Researcher: The target is a Caenorhabditis PD-(D/E)XK endonuclease-like domain-containing protein.

Target sequence: MTLGTNTHSRVEEMLKTGHDESSLTQLIDSVKNIAIKNYMKSALPVILKIQHPETSVCEKSVRHPTLAYQGRFDAVVQYKNNWCILDWKTSPAQSTFSKQGEESLSYLTYVRQLAAYASAFNHDHRHQSYPIVKQGLLVSLKEDGTPAEVYEIPEDGLEQTLEDVKSKLKEFWAKVMSTDLNNIDFAYRP

Starting minibinder: MTKKEKLVAKAKKLALEFFGDEKRVKEIVVNGRYGVVLLVDNAIDDDDYTDDDYAEVKDNLIKDYQ

Backbone model:
Amino acid sequence: MTLGTNTHSRVEEMLKTGHDESSLTQLIDSVKNIAIKNYMKSALPVILKIQHPETSVCEKSVRHPTLAYQGRFDAVVQYKNNWCILDWKTSPAQSTFSKQGEESLSYLTYVRQLAAYASAFNHDHRHQSYPIVKQGLLVSLKEDGTPAEVYEIPEDGLEQTLEDVKSKLKEFWAKVMSTDLNNIDFAYRP
Amino acid sequence: MTKKEKLVAKAKKLALEFFGDEKRVKEIVVNGRYGVVLLVDNAIDDDDYTDDDYAEVKDNLIKDYQ
């Protein structure tokens, strides 16, 4: 397993632990790998702000039945009274994003992924028991263990990004199917 | 090459062009029907997805050419 995969697994374990700071500290202290330990320390302030963290949905697949894509998201969490799609990002000690997290190529790529996961989650019947996910969280974990940077993507930002993703998907599938864009039917359901 | 193999080859070539990685396209068979699905994450290993992850492929995008 990679460093990123191991870190995601440990952060999931932190979510399952809940807000018991003593238990969270013990969990972090038990980890021998210093890089993973530091990422867990970096995640801790965000974990403490996630509401009812044991109710979070972690590392599950999604299928978008009408746009014909699949994926596996990091987490769906409650944050500031909203259900959010969340990605944990491991990075060097410095953020790869701008101070606001906007306009970087990496940032735009990750927001597109979040938009795709959120839309698939909302249309996937396996997750219909949850409220609609409308917001995103991009969490940049710090290798030095300092508090993660949290980039909140509001509903209109995810909606706008999703339209860009749909446009690219429509062009891709039109070429695969050798047909006009107007003849692509994304709406089929069993 | 069969019609199925031609479709998969084309889809993978286009995935490389559009998304930078031909592994973004996955071949699947559901209830005897052949399909392809696009993965959100580039370069995800096939072992990361279960049969349930592939079960509800939209049939009208991919036709059985056998």

Modeller: All structures and binding outcomes here are computed predictions, not measurements.

Researcher: Binder Phe19 rests against target Lys168 and Phe172, Lys58 meets target Phe186, and Asp48 has no lasting partner. Is predicted binding gained or reduced with p.Phe19Tyr + p.Asp48Ala + p.Lys58Ala?

Modeller: Greatly reduced, with no reliable placement on the target. Tyrosine's hydroxyl may suit the greasy Phe172 patch poorly, but no substitution is isolated.

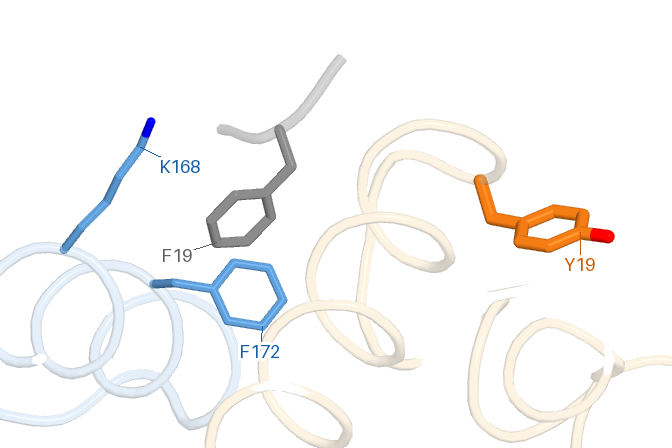
p.Phe19Tyr overlaid on the earlier pose near target Lys168 and Phe172, with the old side chain gray, the new orange and the target blue. Only one of the repeated predictions is pictured each time, with dashes for its possible hydrogen bonds; the text goes by what most predictions agree on, which may be fewer bonds.

Researcher: Binder Leu7 grazes target Val176, Phe19 lies as before, and Asp41 hydrogen-bonds to target Tyr117. With p.Leu7Tyr + p.Phe19Tyr + p.Asp41Glu, is modelled binding stronger or weaker?

Modeller: Much weaker, again without a credible complex. Both designs share Tyr19, which makes it a suspect.

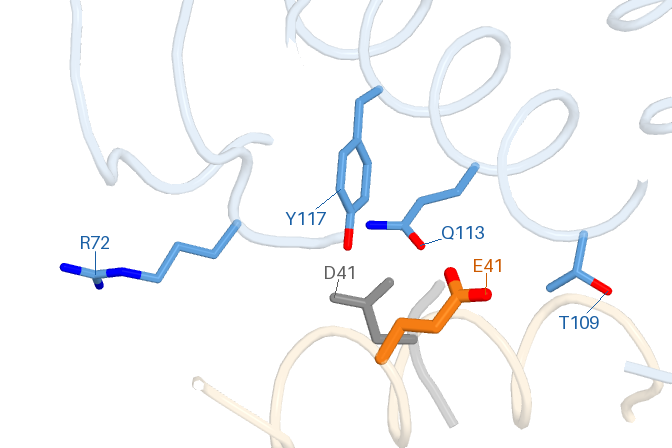
p.Asp41Glu near target Arg72, Thr109, Gln113 and Tyr117.

Researcher: Asn60, in the binder's second helix, brushes target Met177 and Asp185. Does p.Asn60Glu reduce predicted binding?

Modeller: Yes, sharply, leaving the binding mode unresolved. The added negative charge may repel Asp185.

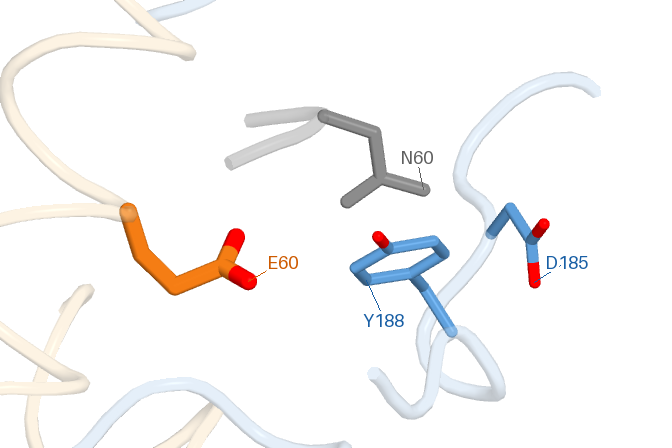
p.Asn60Glu overlaid on the earlier pose near target Asp185 and Tyr188.

Researcher: Ala55, in that helix, makes no consistent contact. Does p.Ala55Glu undermine the starting design's predicted binding?

Modeller: Yes, severely; no dependable complex emerges. The contacts don't explain it.

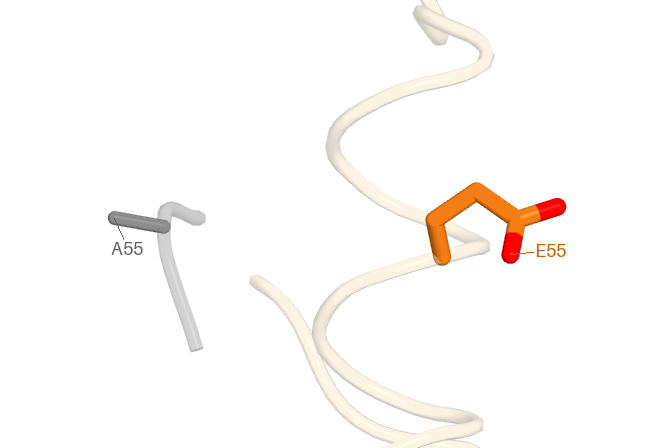
p.Ala55Glu overlaid on the earlier pose, with no target residue close enough to draw.

Researcher: Is predicted binding worse or better with p.Asp41Phe, replacing the binder's hydrogen-bond partner for target Tyr117?

Modeller: Far worse, with the placement uncertain. Phenylalanine cannot make that bond and probably brings unwelcome bulk to a polar spot. The starting design remains the working design.

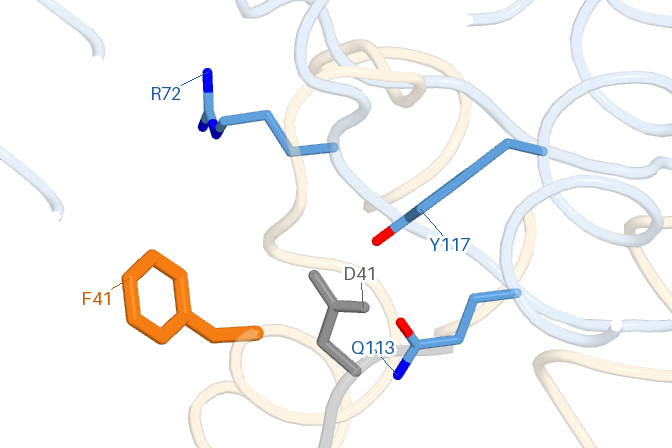
p.Asp41Phe overlaid on the earlier pose near target Arg72, Gln113 and Tyr117.

Researcher: Binder Val40 nestles among target Tyr69, Gly71, Gln113, Ala116 and Tyr117, pairing backbones with Gln70. Lys3 and Asp64 lack regular partners. Is predicted binding gained or reduced with p.Lys3Glu + p.Val40Asp + p.Asp64Asn?

Modeller: Gained, and this becomes the working design. The binder shifts, and Asp40 hydrogen-bonds to target Tyr117 and the Arg72 backbone. Asn64 skims target Thr66, while Glu3 stays free. The new bonds plausibly outweigh binder Leu38's lost backbone pairing with Gln70, though all three substitutions could contribute.

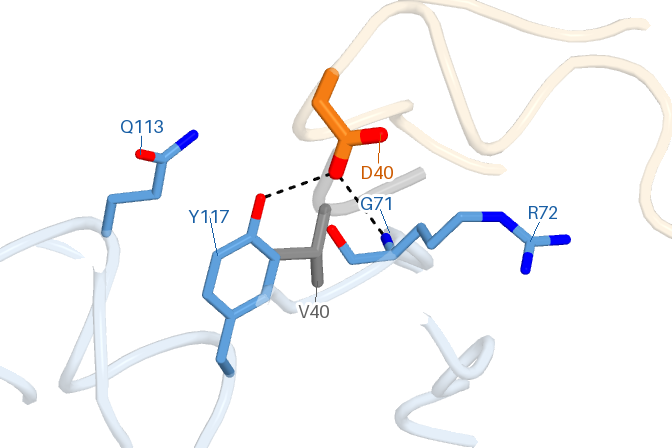
p.Val40Asp near target Gly71, Arg72, Gln113 and Tyr117, with the old binder overlaid on the new pose.

Researcher: Alongside those Asp40 bonds, binder Ala43 touches target Gly71, and Val57 meets target Arg63, Pro65 and Ala68. With p.Asp40Glu + p.Ala43Asp + p.Val57Ile, is modelled binding stronger or weaker?

Modeller: Weaker. Glu40 bonds to target Gln113 and Tyr117 but gives up the Arg72 backbone, Asp43 loses contact, and Ile57 keeps valine's neighbors. Glutamate may be too long here, or position 43 may need to stay small.

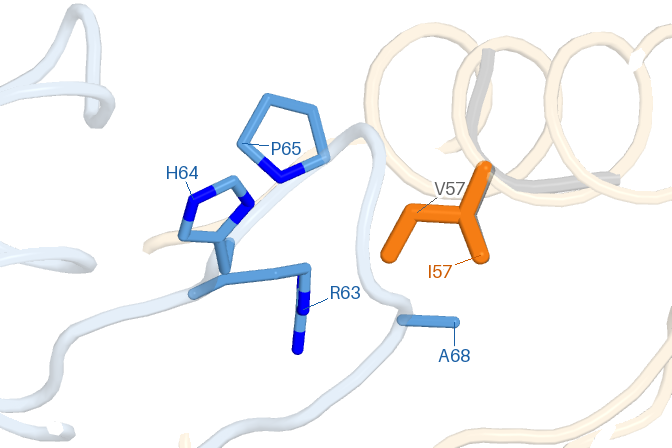
p.Val57Ile near target Arg63, His64, Pro65 and Ala68.

Researcher: Binder Glu3, Lys4 and Leu16, in the first helix, have no persistent contacts. Does p.Glu3Lys + p.Lys4Phe + p.Leu16Lys reduce predicted binding?

Modeller: Yes, greatly. Only Lys3 reaches the target, grazing Asn183. Binder Lys10 and Phe18 lose hydrogen bonds to target Lys175 and Lys168, suggesting that the helix sits less well.

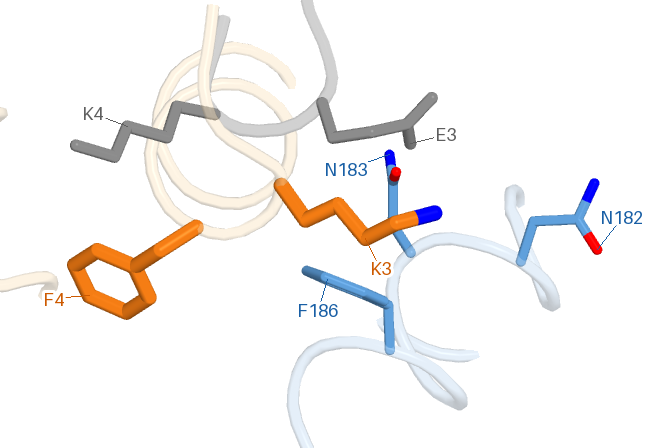
p.Glu3Lys + p.Lys4Phe near target Asn182, Asn183 and Phe186, with the old binder overlaid on the new pose.

Researcher: Binder Asp48 now forms a salt bridge with target Arg126, Phe19 still meets target Lys168 and Phe172, and Lys4 is free. Does p.Lys4Thr + p.Phe19Leu + p.Asp48Glu undermine the working design's predicted binding?

Modeller: Yes, it does. The binder moves, Thr4 stays free, and Leu19 and Glu48 merely brush target Thr109 and Arg63, respectively. New hydrogen bonds from binder residues 43 to 45 apparently cannot repay the lost aromatic contact, salt bridge and first-helix bonds.

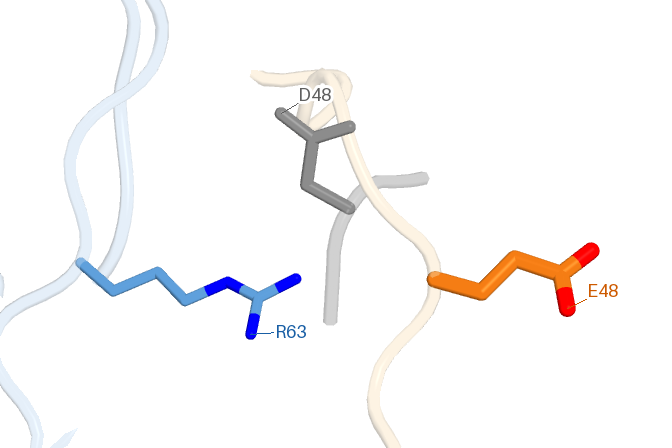
p.Asp48Glu near target Arg63, with the old binder overlaid on the new pose.

Researcher: Binder Val57 lies against target Arg63, Pro65 and Ala68; Leu16 and Lys58 are unengaged. Is predicted binding worse or better with p.Leu16Lys + p.Val57Ile + p.Lys58Leu?

Modeller: Better, so all three enter the working design. Ile57 contacts Pro65 and Ala68, while Lys16 and Leu58 stay clear. Binder Leu38 regains backbone pairing with target Gln70, and Val36 returns to target Trp173. The benefit may be indirect, through a better-seated strand. Lys16 and Ile57 each appeared in a weaker design, so context seems to matter.

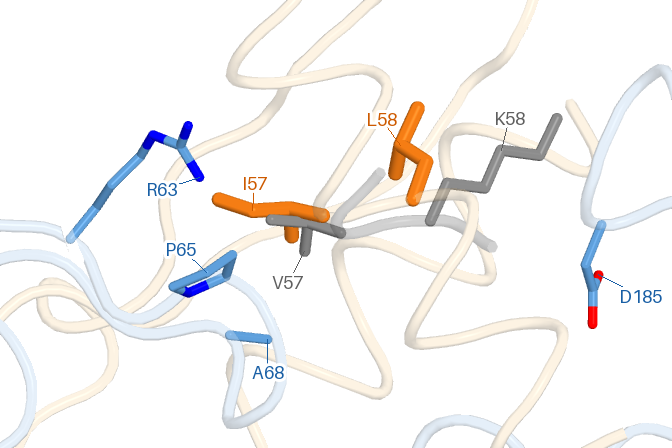
p.Val57Ile + p.Lys58Leu near target Arg63, Pro65, Ala68 and Asp185.

Researcher: Binder Lys10 bonds to the target's Lys175 backbone and touches Val176, Arg33 meets target Tyr188, and Ile62 grazes target Met177. Is predicted binding gained or reduced with p.Lys10Tyr + p.Arg33Ile + p.Ile62Lys?

Modeller: Reduced. In a shifted pose, Tyr10 lies against target Thr179, Ile184 and Phe186, Ile33 disengages, and Lys62 still grazes Met177. Losing Lys10's bond and the binder's Leu38 pairing probably costs more than the ring adds.

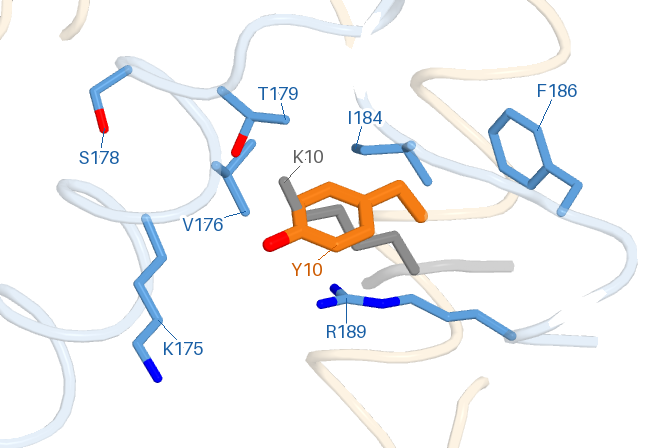
p.Lys10Tyr near target Lys175, Val176, Ser178, Thr179, Ile184, Phe186 and Arg189.

Researcher: Binder Tyr49 hydrogen-bonds to target Asp124 and the Ser61–Arg63 backbone, and leans on Arg126. Asp40 bonds to target Gln70, Arg72 and Tyr117; Glu3 touches target Ile184. With p.Glu3Asn + p.Asp40His + p.Tyr49Gln, is modelled binding stronger or weaker?

Modeller: Far weaker, with no trustworthy arrangement. Glutamine lacks the ring and histidine the negative charge, so two anchors may be failing together.

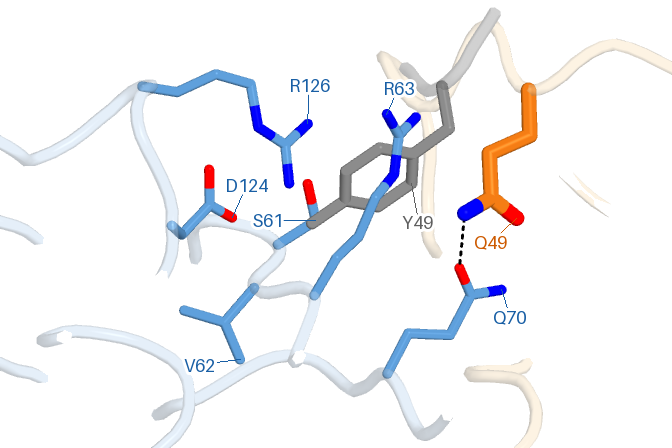
p.Tyr49Gln near target Ser61, Val62, Arg63, Gln70, Asp124 and Arg126.

Researcher: Binder Asp53 makes a salt bridge with target Arg63 and a hydrogen bond with His125. Does p.Asp53Arg reduce predicted binding?

Modeller: Yes, drastically; the binder finds no convincing position. Reversing the charge probably turns attraction to Arg63 into repulsion.

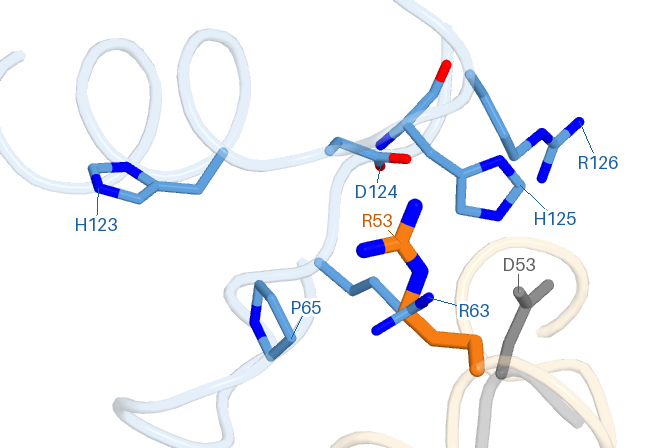
p.Asp53Arg overlaid on the earlier pose near target Arg63, Pro65, His123, Asp124, His125 and Arg126.

Researcher: Binder Asp41 now only skims target Gln113. Does p.Asp41Glu undermine the working design's predicted binding?

Modeller: No, it builds on it and is carried forward. Glu41 lightly touches target Thr109 and Gln113. Nearby, binder Asp46 gains a salt bridge with target Arg72, and Asp48 a hydrogen bond with target Ser61, suggesting that the loop settles better. When this substitution appeared earlier, it came with two tyrosines, and Asp40 was not yet there to hold target Tyr117.

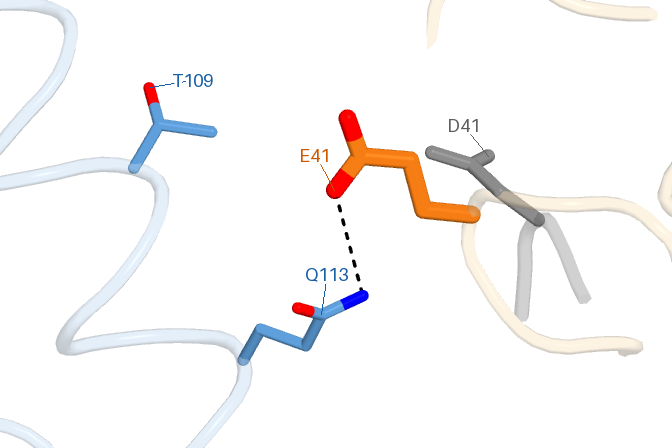
p.Asp41Glu near target Thr109 and Gln113.

Researcher: Binder Tyr54 hydrogen-bonds to target Gln70. Is predicted binding worse or better with p.Tyr54Phe?

Modeller: Worse. Phe54 only brushes Gln70. Since just the hydroxyl is removed, its bond is the likely loss.

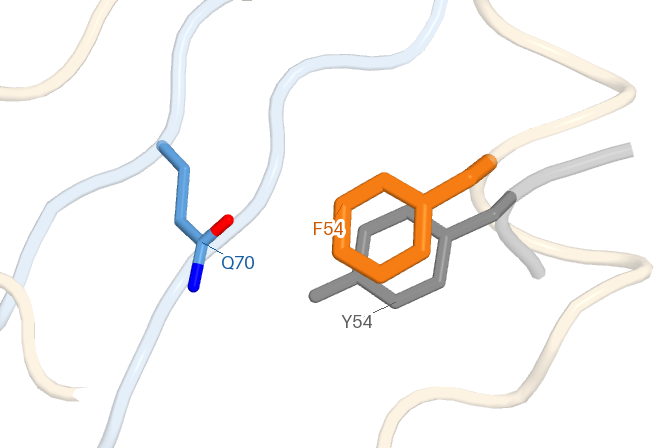
p.Tyr54Phe near target Gln70.

Researcher: Binder Phe18 covers target Lys168, Glu171, Phe172 and Lys175. Lys10 bonds to the target backbone at Lys175 and Ser178, and Glu3 is free. Is predicted binding gained or reduced with p.Glu3Lys + p.Lys10Leu + p.Phe18Leu?

Modeller: Greatly reduced. The binder shifts: Leu18 moves toward target Arg112 and Val165, Leu10 meets Phe172 and Lys175, and Lys3 forms a salt bridge with target Asp180. Binder Leu14 leaves target Lys175 and Val176. Without the ring and Lys10's bonds, the helix seems to slip.

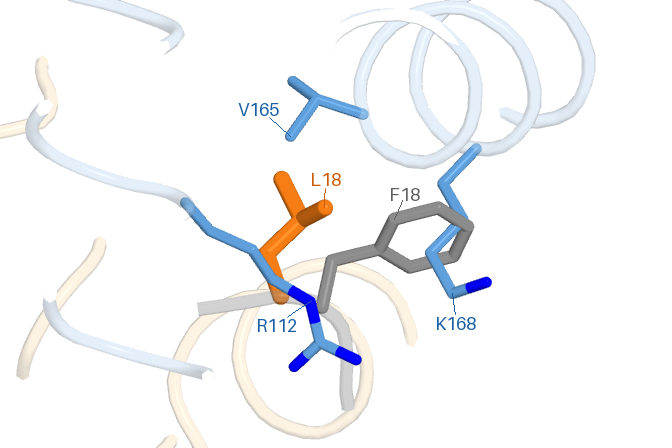
p.Phe18Leu near target Arg112, Val165 and Lys168, with the old binder overlaid on the new pose.

Researcher: Binder Tyr65 rests on target Lys170, Trp173, Ala174 and Met177; Phe18 and Tyr49 sit as described. With p.Phe18Leu + p.Tyr49Asp + p.Tyr65His, is modelled binding stronger or weaker?

Modeller: Much weaker, without a settled binding mode. Three large rings shrink or disappear, and Asp49 may repel target Asp124; their shares cannot be separated.

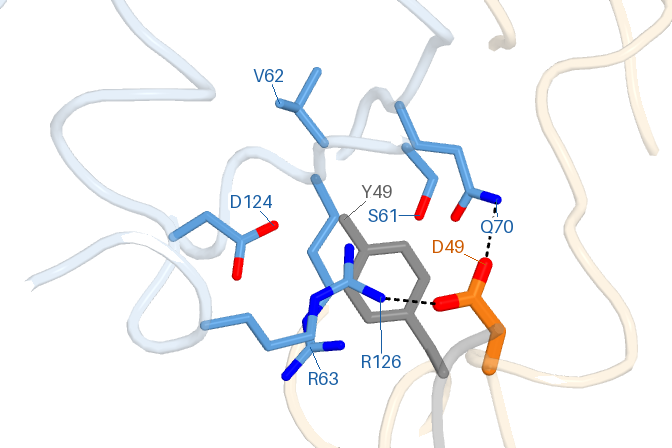
p.Tyr49Asp near target Ser61, Val62, Arg63, Gln70, Asp124 and Arg126.

Researcher: Binder Glu56 forms a salt bridge with target Arg63 and touches Pro65; Phe19 and Asp40 hold their usual partners. Does p.Phe19Lys + p.Asp40Glu + p.Glu56Leu reduce predicted binding?

Modeller: Yes, heavily, and no reliable complex forms. Lys19 may repel target Lys168, Glu40 may overreach, and Leu56 cannot form the salt bridge.

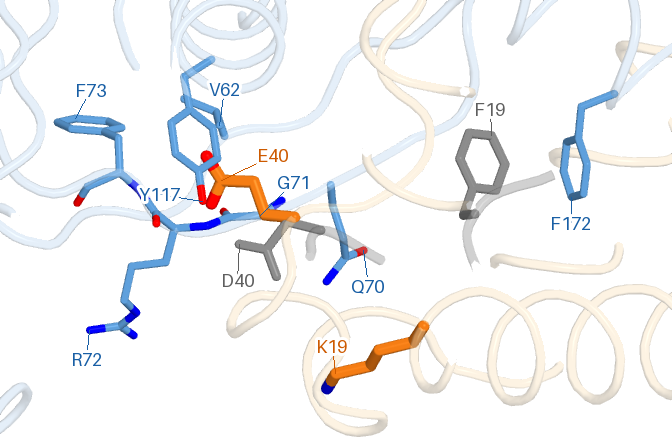
p.Phe19Lys + p.Asp40Glu overlaid on the earlier pose near target Val62, Gln70, Gly71, Arg72, Phe73, Tyr117 and Phe172.

Researcher: Which design is best overall?

Modeller: The one carrying p.Lys3Glu + p.Leu16Lys + p.Val40Asp + p.Asp41Glu + p.Val57Ile + p.Lys58Leu + p.Asp64Asn. It is predicted to bind far better than the start, with a confidently modelled interface.

Final sequence: MTEKEKLVAKAKKLAKEFFGDEKRVKEIVVNGRYGVVLLDENAIDDDDYTDDDYAEILDNLIKNYQ

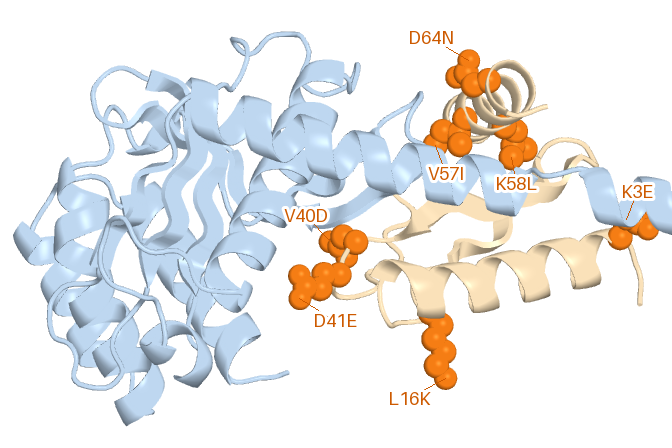
The final complex, with the target pale blue, the binder pale orange and side chains differing from the start as orange spheres.

Researcher: What does this target want from a binder?

Modeller: The predictions favor nonpolar cover for the target helix around Phe172, Trp173, Val176 and Met177, supplied by binder Leu14, Phe18, Phe19, Leu61 and Tyr65, with Lys10 bonding to its backbone. Binder Leu38 and Asp40 pair backbones with target Gln70, and short, acidic Asp40 also holds Arg72 and Tyr117. Binder Tyr49 fits beside target Ser61–Arg63, while Asp46 faces target Arg72, and Asp53 and Glu56 face Arg63.

Single substitutions support glutamate at binder position 41 in this setting and a hydroxyl at 54. They argue against arginine at 53 and, in the starting design, phenylalanine at 41 or glutamate at 55 or 60. Less certainly, because the evidence comes from combinations, the predictions favor keeping Lys10, Asp40 and the rings at 18, 19 and 49, and avoiding new contacts that come at the price of these anchors.